# Side-chain substitutions in a minibinder against an XRE family regulator

The target is an XRE family transcriptional regulator from Selenomonadaceae.

Target sequence: MKLGAWLKSYRQQHSLSMQALADLCGFSKAYINILEKGINPKTNKPISPTMLTFEKIARGTKTDVDSLLKILDGDQPITITPLPKLQQNFEQMDAQQIMRTLENIQHALQVSDSIQQQYDSEDVELLHSAVETAARIARRLAGKKVR

Starting binder sequence: SEEEEDEGLSEEERRRRRILRLLRKILRMLILQLNIEPVVDAKGNPYVKVTPKGKKYSEEELEALAEEAEIELEALEEEQ

Computed backbone of the complex, before any changes:
């Protein structure tokens, strides 16, 4: 399901105008209209909203972001905030945040054609081994009570 | 400085903080070597896409940091 179809269905089920939904989520009415249409009016290409957009929608509609993304089932392209912004909070990441990040990098390394094309096999093995070990350590640390 | 901040903590708390510092250092080294872009798969699950950025640190150094963190974790688990 596309995000636009979900938003339109939500508005109709709750008897909300576009303006009312925009107010709930902290958007402009114009942005809600773009999200519902699903097309960037400047490029004429499908939109790729940021995770912040999905978080605001989830908050405004009283759902959680993971449930929303599961309903969309990968039909909606998403732009995630570039890592430099997370870099400012990097030193404050807890074990669970580190685990999530490392697990995502681990999966990405397994499927990255560009890494396998640009690194020799030994370098890829070492990189994968280091990331896998770090992810496992973070998972075990995150699974323990803070003492 | 980091060692100074650890003073007054229990041995367990110092070891946990050391492990976190090692993991953050590994992440920092990865960010310097890789373009790490969050994306979403066809199922809507957020994932990261990695491409080379230019090598700044050796993979051997990453492996050594991971091994050091594992040793500290094993010691922490023995204390519990």
């Amino acid at each position: 399901m596309k995000l636009g179809a979900w938003l339109k269905s939500y508005r109709q089920q709750h008897s909300l105008s576009m303006q009312a939904l925009a107010d709930l989520c902290g958007f402009s009415k114009a942005y809600i209209n773009i999200l519902e249409k699903g097309i960037n009016p400047k490029t004429n290409k499908p939109i790729s909203p940021t995770m912040l957009t999905f978080e605001k929608i989830a908050r405004g509609t009283k759902t959680d972001v993971d449930s929303l993304l599961k309903i969309l089932d990968g039909d909606q392209p998403i732009t995630i905030t570039p890592l430099p912004k997370l870099q400012q909070n990097f030193e404050q990441m807890d074990a669970q945040q580190i685990m999530r990040t490392l697990e995502n990098i681990q999966h990405a390394l397994q499927v990255s054609d560009s890494i396998q094309q640009q690194y020799d096999s030994e370098d890829v093995e070492l990189l994968h081994s280091a990331v896998e070990t770090a992810a496992r350590i973070a998972r075990r640390l995150a699974g323990k009570k803070v003492r | 400085s980091e060692e100074e901040e650890d003073e007054g903590l229990s041995e367990e708390e110092r070891r946990r903080r050391r492990i976190l510092r090692l993991l953050r250092k590994i992440l920092r080294m990865l960010i310097l070597q890789l373009n790490i872009e969050p994306v979403v798969d066809a199922k809507g699950n957020p994932y990261v896409k990695v491409t080379p950025k230019g090598k700044k640190y050796s993979e051997e150094e990453l492996e050594a940091l991971a091994e050091e963190a594992e040793i500290e974790l094993e010691a922490l688990e023995e204390e519990q």

All structures and binding effects described here come from prediction, not from measurement.

## Glu13 to Leu, Arg16 to Ile and Glu77 to Ala

According to the prediction, this candidate is much worse at holding the target than the starting binder. It has no reliable pose. Binder Glu13 had no steady contact, but Arg16 hydrogen-bonded to the backbone of target Leu141, and Glu77 formed a salt bridge with target Arg140. Losing either link could contribute.

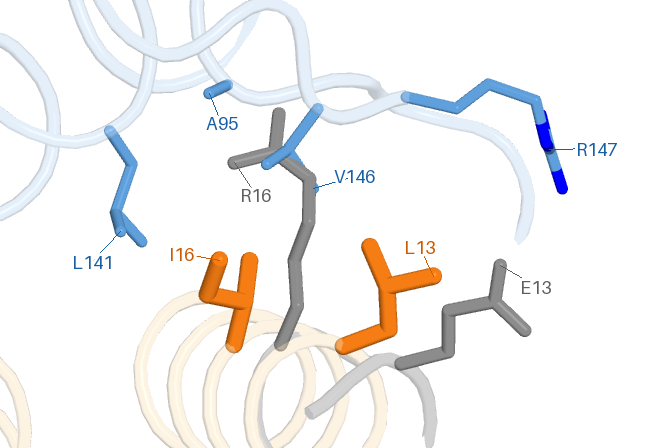
Arg16 to Ile and Glu13 to Leu near target Leu141, Val146 and Arg147, with old side chains gray, new ones orange and target residues blue. These views use one predicted model apiece and draw its polar contacts as dashes; only those that persist from model to model count as bonds in the text.

## Asp41 to Thr, Lys55 to Glu and Leu73 to Ala

These substitutions weaken predicted binding. Reversing the charge at binder position 55 removes a salt bridge to target Asp123, and the short Ala73 only grazes target Ile137 and Arg140, where leucine packed. Position 41 loses a marginal contact, and the pose shifts.

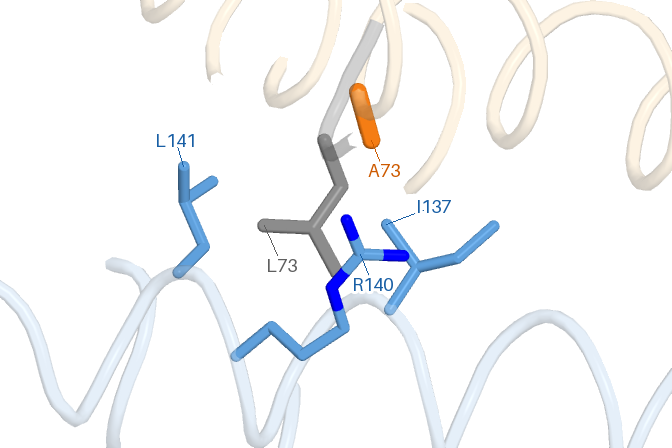
Leu73 to Ala beside target Ile137, Arg140 and Leu141.

## Pro38 to Ile, Thr51 to Ile and Leu73 to Glu

When these substitutions are applied, binding should weaken greatly. The binder docks differently, with position 38 moving from target Ile80 to Thr101, while position 51 stays peripheral. Binder Glu73 makes no steady contact, plausibly because a carboxylate suits target Ile137 poorly.

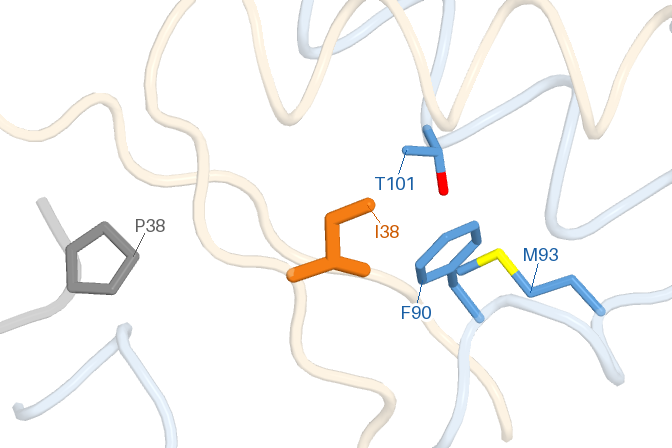
Pro38 to Ile near target Phe90, Met93 and Thr101, with the old binder laid onto the new pose.

## Gly44 to Tyr, Leu62 to Asp and Leu76 to Trp

This candidate is predicted to bind more loosely. Binder Trp76 reaches target Lys144 and Val146, but Tyr44 only brushes the target, and Asp62 loses leucine's light contact with target Leu127 and Ala130. The pose shifts, taking binder Leu23 and Ile26 off target Ala134, which may outweigh the added packing.

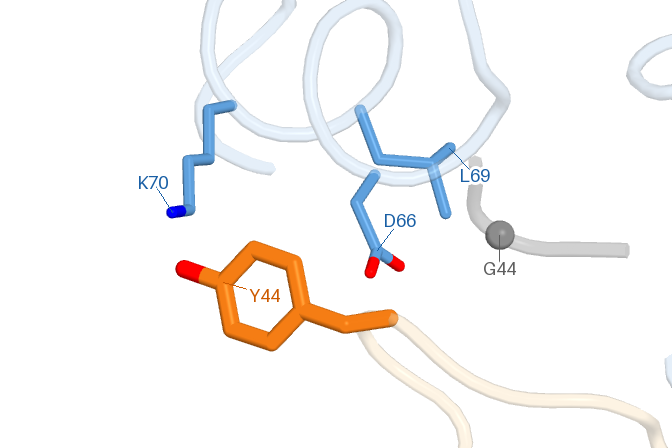
Gly44 to Tyr near target Asp66, Leu69 and Lys70, with the old binder laid onto the new pose.

## Arg24 to Val

Taken alone, Arg24 to Val may well bind far less tightly than the running best, according to the model. No dependable pose emerges. From the binder's first helix, arginine hydrogen-bonded to the backbone of target Glu91 and Met93. Valine has neither the reach nor the side-chain donors for this, suggesting that these bonds anchor the helix.

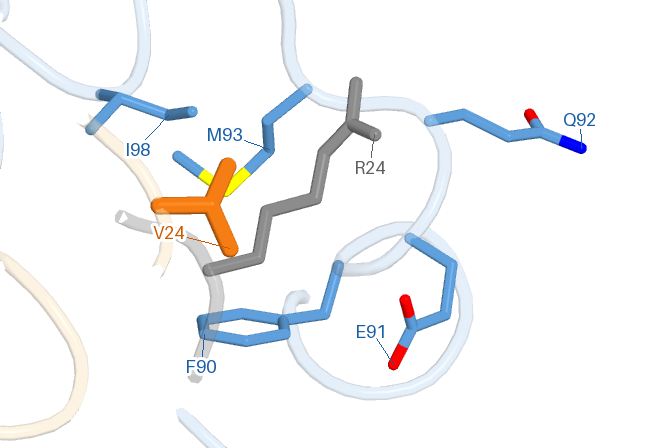
Arg24 to Val, laid onto the earlier pose beside target Phe90, Glu91 and Met93.

## Leu23 to Trp, Lys43 to Ser and Lys55 to His

Relative to the running best, these substitutions make the predicted interaction much weaker. The model cannot place the binder confidently. Binder Leu23 sat among target Ile98, Ala134, Ile137 and Ala138, a pocket probably too tight for tryptophan. The candidate also replaces Lys55, the partner of target Asp123, and Lys43, which bonded through its backbone, so the cause is not isolated.

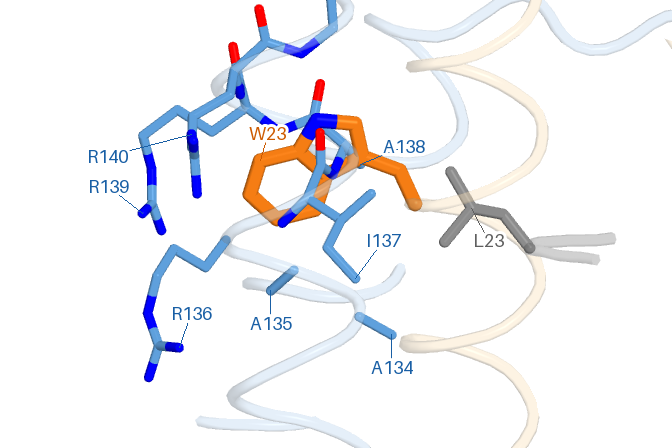
Leu23 to Trp, laid onto the earlier pose beside target Ala134, Ile137 and Ala138.

## Tyr57 to Ile

According to the prediction, Tyr57 to Ile makes the binder better at holding the target. Tyrosine in this binder loop had no steady contact, whereas isoleucine packs against target Tyr119 and Leu127. Its branched, nonpolar shape seems to fit that greasy patch. This candidate replaces the starting binder as the running best.

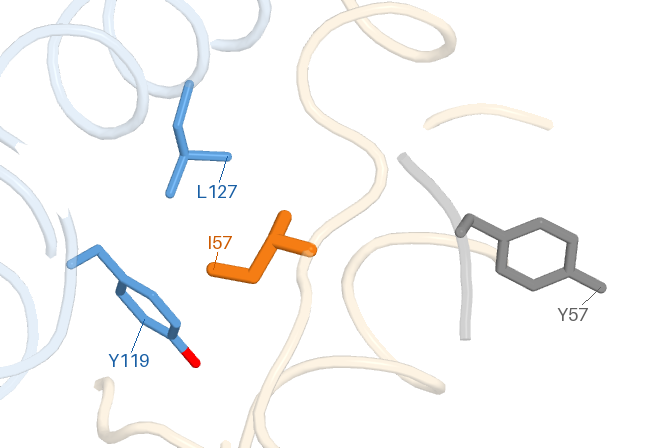
Tyr57 to Ile beside target Tyr119 and Leu127, with the old binder laid onto the new pose.

## Arg16 to Tyr, Val48 to Leu and Glu63 to Ile

These substitutions strengthen predicted binding. Binder Tyr16 gives up arginine's hydrogen bond but spreads across target Leu141, Val146 and Arg147. On the binder's second strand, Leu48 keeps target Asn104 and exchanges Ala108 for Ile105. On its second helix, Ile63 packs against target Ser129 and Ala130, where glutamate hydrogen-bonded. Broader nonpolar contact may explain the gain, though no single substitution can take the credit. All three join Ile57 in the running best.

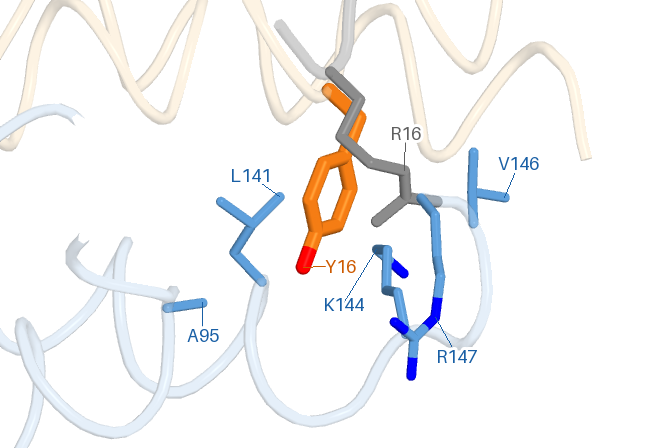
Arg16 to Tyr beside target Leu141, Val146 and Arg147, with the old binder laid onto the new pose.

## Leu30 to Arg

When Leu30 to Arg is applied, binding should weaken sharply. Leucine in the binder's first helix rested against target Ile105 and Val131. Arginine trades Ile105 for Leu127, and the likely cost is a charge placed among hydrophobic side chains.

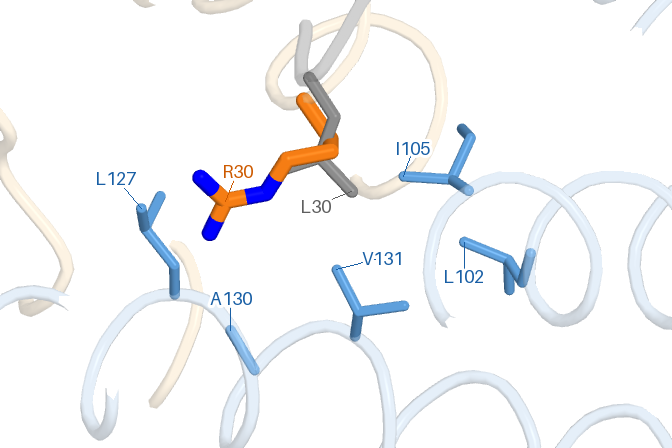
Leu30 to Arg among target Ile105, Leu127 and Val131.

## Leu30 to Val, Ile57 to Val and Glu77 to Lys

The sequence containing these substitutions is expected to bind far more loosely. Binder Val30 keeps leucine's partners, but the shorter Val57 loses target Tyr119 and Leu127. Binder Lys77 removes the salt bridges to target Arg140 and Lys144 and brings a like charge near them. Both losses probably matter.

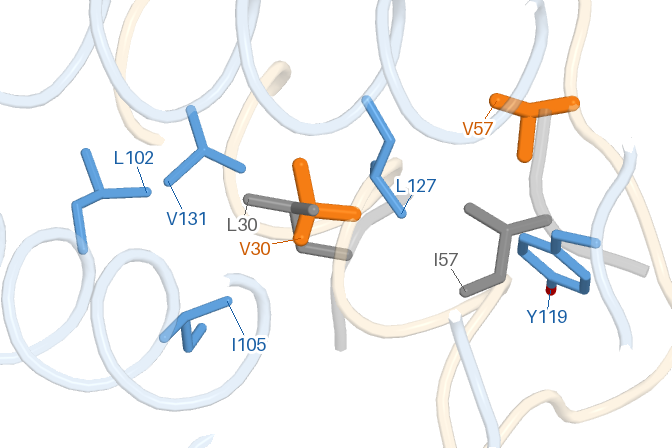
Leu30 to Val and Ile57 to Val near target Ile105, Tyr119, Leu127 and Val131.

## Arg21 to Lys, Leu48 to Val and Ile57 to Leu

This candidate may well bind less tightly than the running best, the model suggests. Binder position 21 has no steady contact either way. Binder Val48 goes back from target Ile105 to Ala108, and Leu57 keeps target Tyr119 but misses Leu127. Shape, as well as hydrophobicity, appears to count at one or both sites.

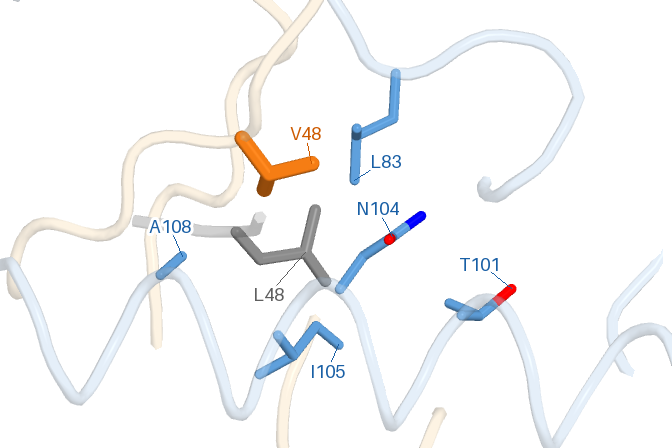
Leu48 to Val near target Asn104, Ile105 and Ala108.

## Ile19 to Phe

Relative to the running best, Ile19 to Phe makes the modelled interaction much weaker. The ring keeps target Leu141 and adds Ile137, but along the same binder helix, Glu13, Leu20 and Leu27 lose target Val146, Leu141 and Met93, respectively. The extra bulk probably disturbs how the helix sits.

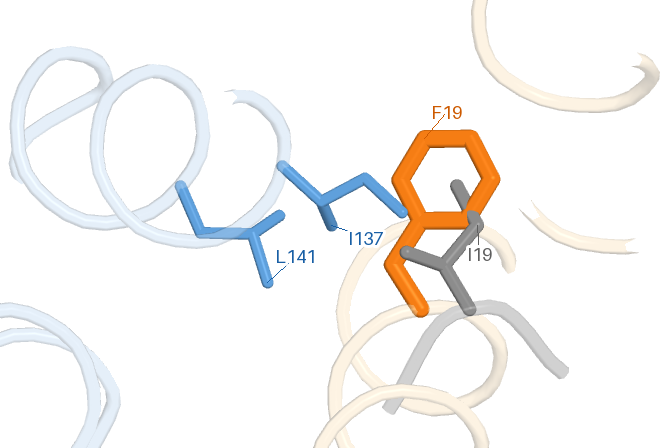
Ile19 to Phe beside target Ile137 and Leu141.

## Pro52 to Leu

According to the prediction, Pro52 to Leu makes the binder worse at holding the target. Proline nestled against target Ser114, Ile115, Gln118 and Tyr119. Leucine retains only Tyr119, and the pose shifts. The compact ring likely both fills this site and shapes the binder's loop.

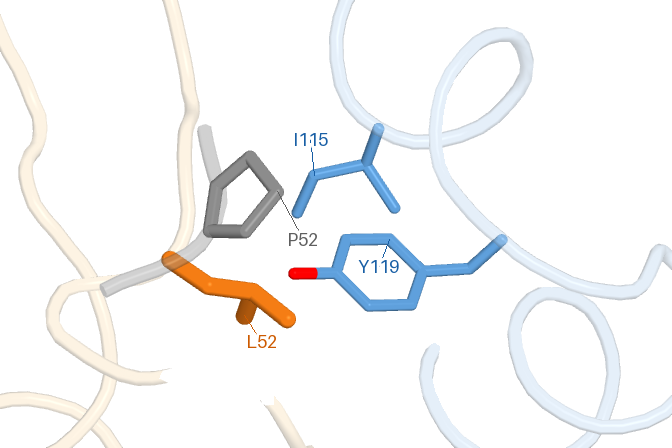
Pro52 to Leu beside target Ile115 and Tyr119, with the old binder laid onto the new pose.

## Tyr16 to Val, Ile19 to Tyr and Ile57 to Val

These substitutions greatly weaken predicted binding. Binder Val16 loses target Arg147, and Val57 loses target Leu127. Binder Tyr19 adds target Ile137 and Arg140, but the pose shifts and binder Leu27 again leaves target Met93. This fits the idea that a ring crowds position 19.

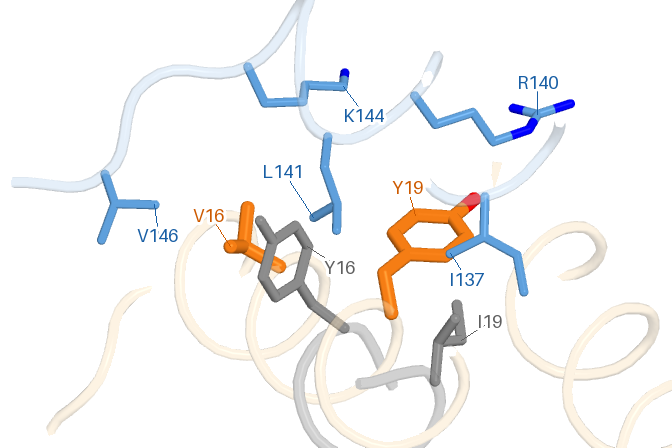
Tyr16 to Val and Ile19 to Tyr near target Ile137, Arg140, Leu141 and Val146, with the old binder laid onto the new pose.

## Leu73 to Val

When Leu73 to Val is applied, binding should stay about the same. Valine still packs against target Ile137 and Arg140, which alanine and glutamate did not manage in earlier candidates. A medium nonpolar side chain seems sufficient here. The running best keeps leucine.

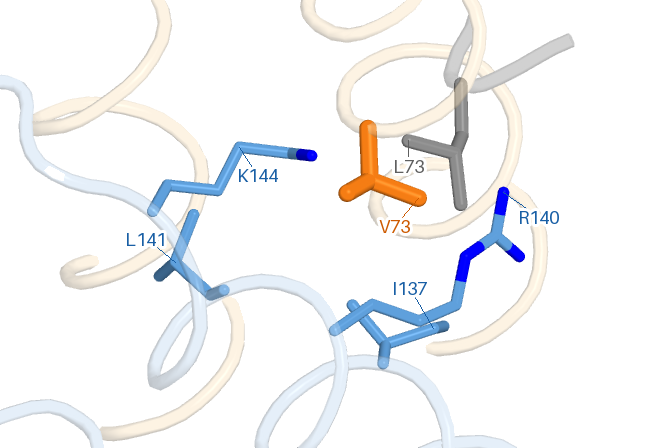
Leu73 to Val beside target Ile137 and Arg140.

## Leu62 to Met

The sequence containing Leu62 to Met is predicted to bind about as tightly as the running best. Both side chains only skim target Leu127 and Ala130, so this conservative exchange probably has little to alter. It is not carried forward.

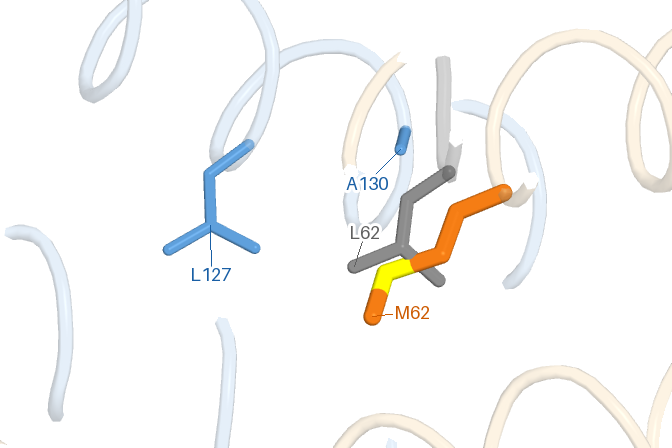
Leu62 to Met near target Leu127 and Ala130.

## Pro38 to Ile

Taken alone, Pro38 to Ile may well match the running best in computed binding. Proline only grazed target Leu83. Isoleucine packs against target Leu83 and Leu86 and, unlike proline, has a backbone NH, consistent with a new backbone hydrogen bond to target Ile80. However, binder Arg24 and Ile31 lose packing on target Phe90 and Leu86, respectively, perhaps cancelling the gain. Proline stays.

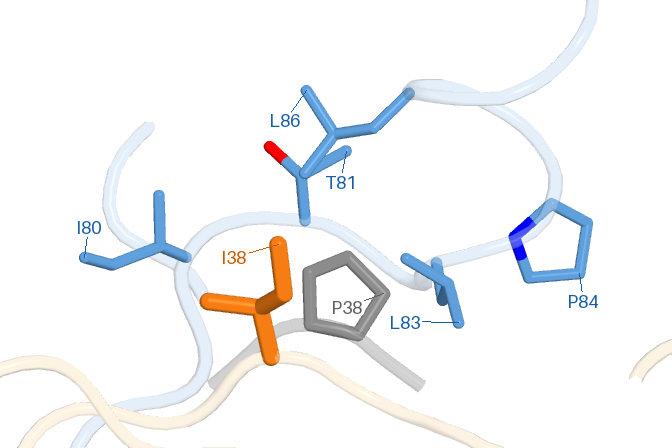
Pro38 to Ile beside target Ile80, Leu83 and Leu86.

## Glu13 to Asp, Glu59 to Arg and Glu77 to Gln

Relative to the running best, these substitutions make the predicted interaction weaker. Binder Arg59 replaces a like-charge pairing with salt bridges to target Glu122 and Asp123, and position 13 moves from target Val146 to Arg147. Neutral Gln77, however, forfeits the bridges to target Arg140 and Lys144. That loss may dominate, leaving the value of Arg59 unresolved.

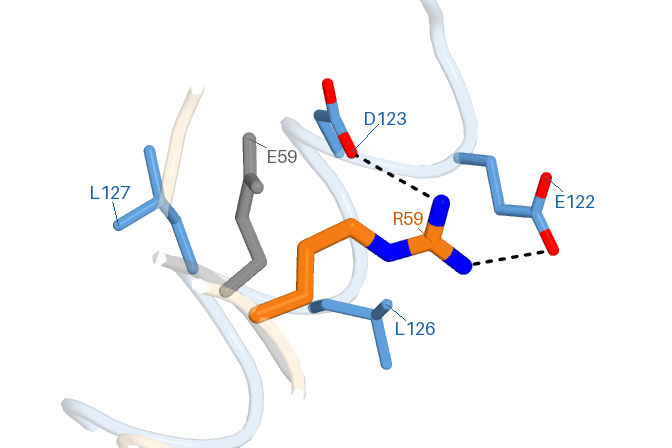
Glu59 to Arg beside target Glu122, Asp123 and Leu126.

## Arg28 to Tyr

According to the prediction, Arg28 to Tyr leaves the binder about as good at holding the target. Both side chains lie against target Phe90, which seems to accept either a long chain or a ring. The running best retains arginine.

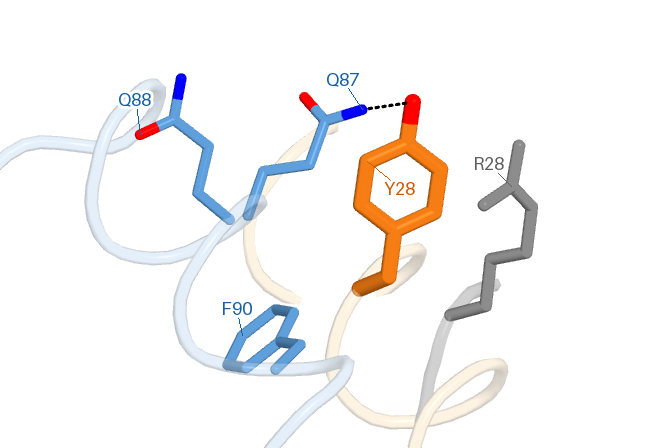
Arg28 to Tyr near target Gln87, Gln88 and Phe90.

## The final design and what the target wants

The best design overall carries Arg16 to Tyr, Val48 to Leu, Tyr57 to Ile and Glu63 to Ile. It is predicted to bind far better than the starting binder, with a confidently modelled interface.

Final binder sequence: SEEEEDEGLSEEERRYRRILRLLRKILRMLILQLNIEPVVDAKGNPYLKVTPKGKKISEEELIALAEEAEIELEALEEEQ

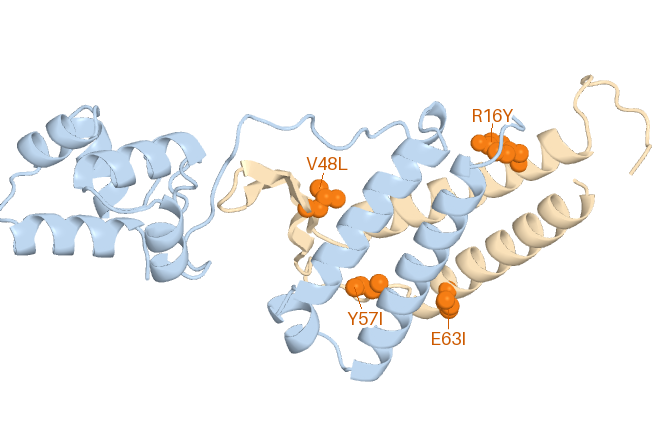
The whole final complex, with the target pale blue, the binder pale orange and side chains that differ from the start as orange spheres.

The predictions favor a largely aliphatic face on the binder's first helix: Ile19 against target Leu141, Leu23 in the pocket around target Ile98 and Ala134, and Leu30 against target Ile105 and Val131. Binder Arg24 supplies hydrogen bonds to the target's backbone, while Pro52 and Ile57 pack around target Tyr119, with Ile57 also reaching target Leu127.

Binder Tyr16, Leu48 and Ile63 are favored as a group. On the second helix, the predictions favor leucine or valine at 73 and glutamate at 77, facing target Arg140 and Lys144, although position 77 is never varied alone. Binder positions 28, 38 and 62 tolerate tyrosine, isoleucine and methionine, respectively.

The predictions argue against rings at binder position 19 and probably 23, a positive charge at 30, a short nonpolar residue at 24, leucine at 52 and, less certainly, valine or leucine at 57. Added contacts seem to help only when the existing packing largely stays in place.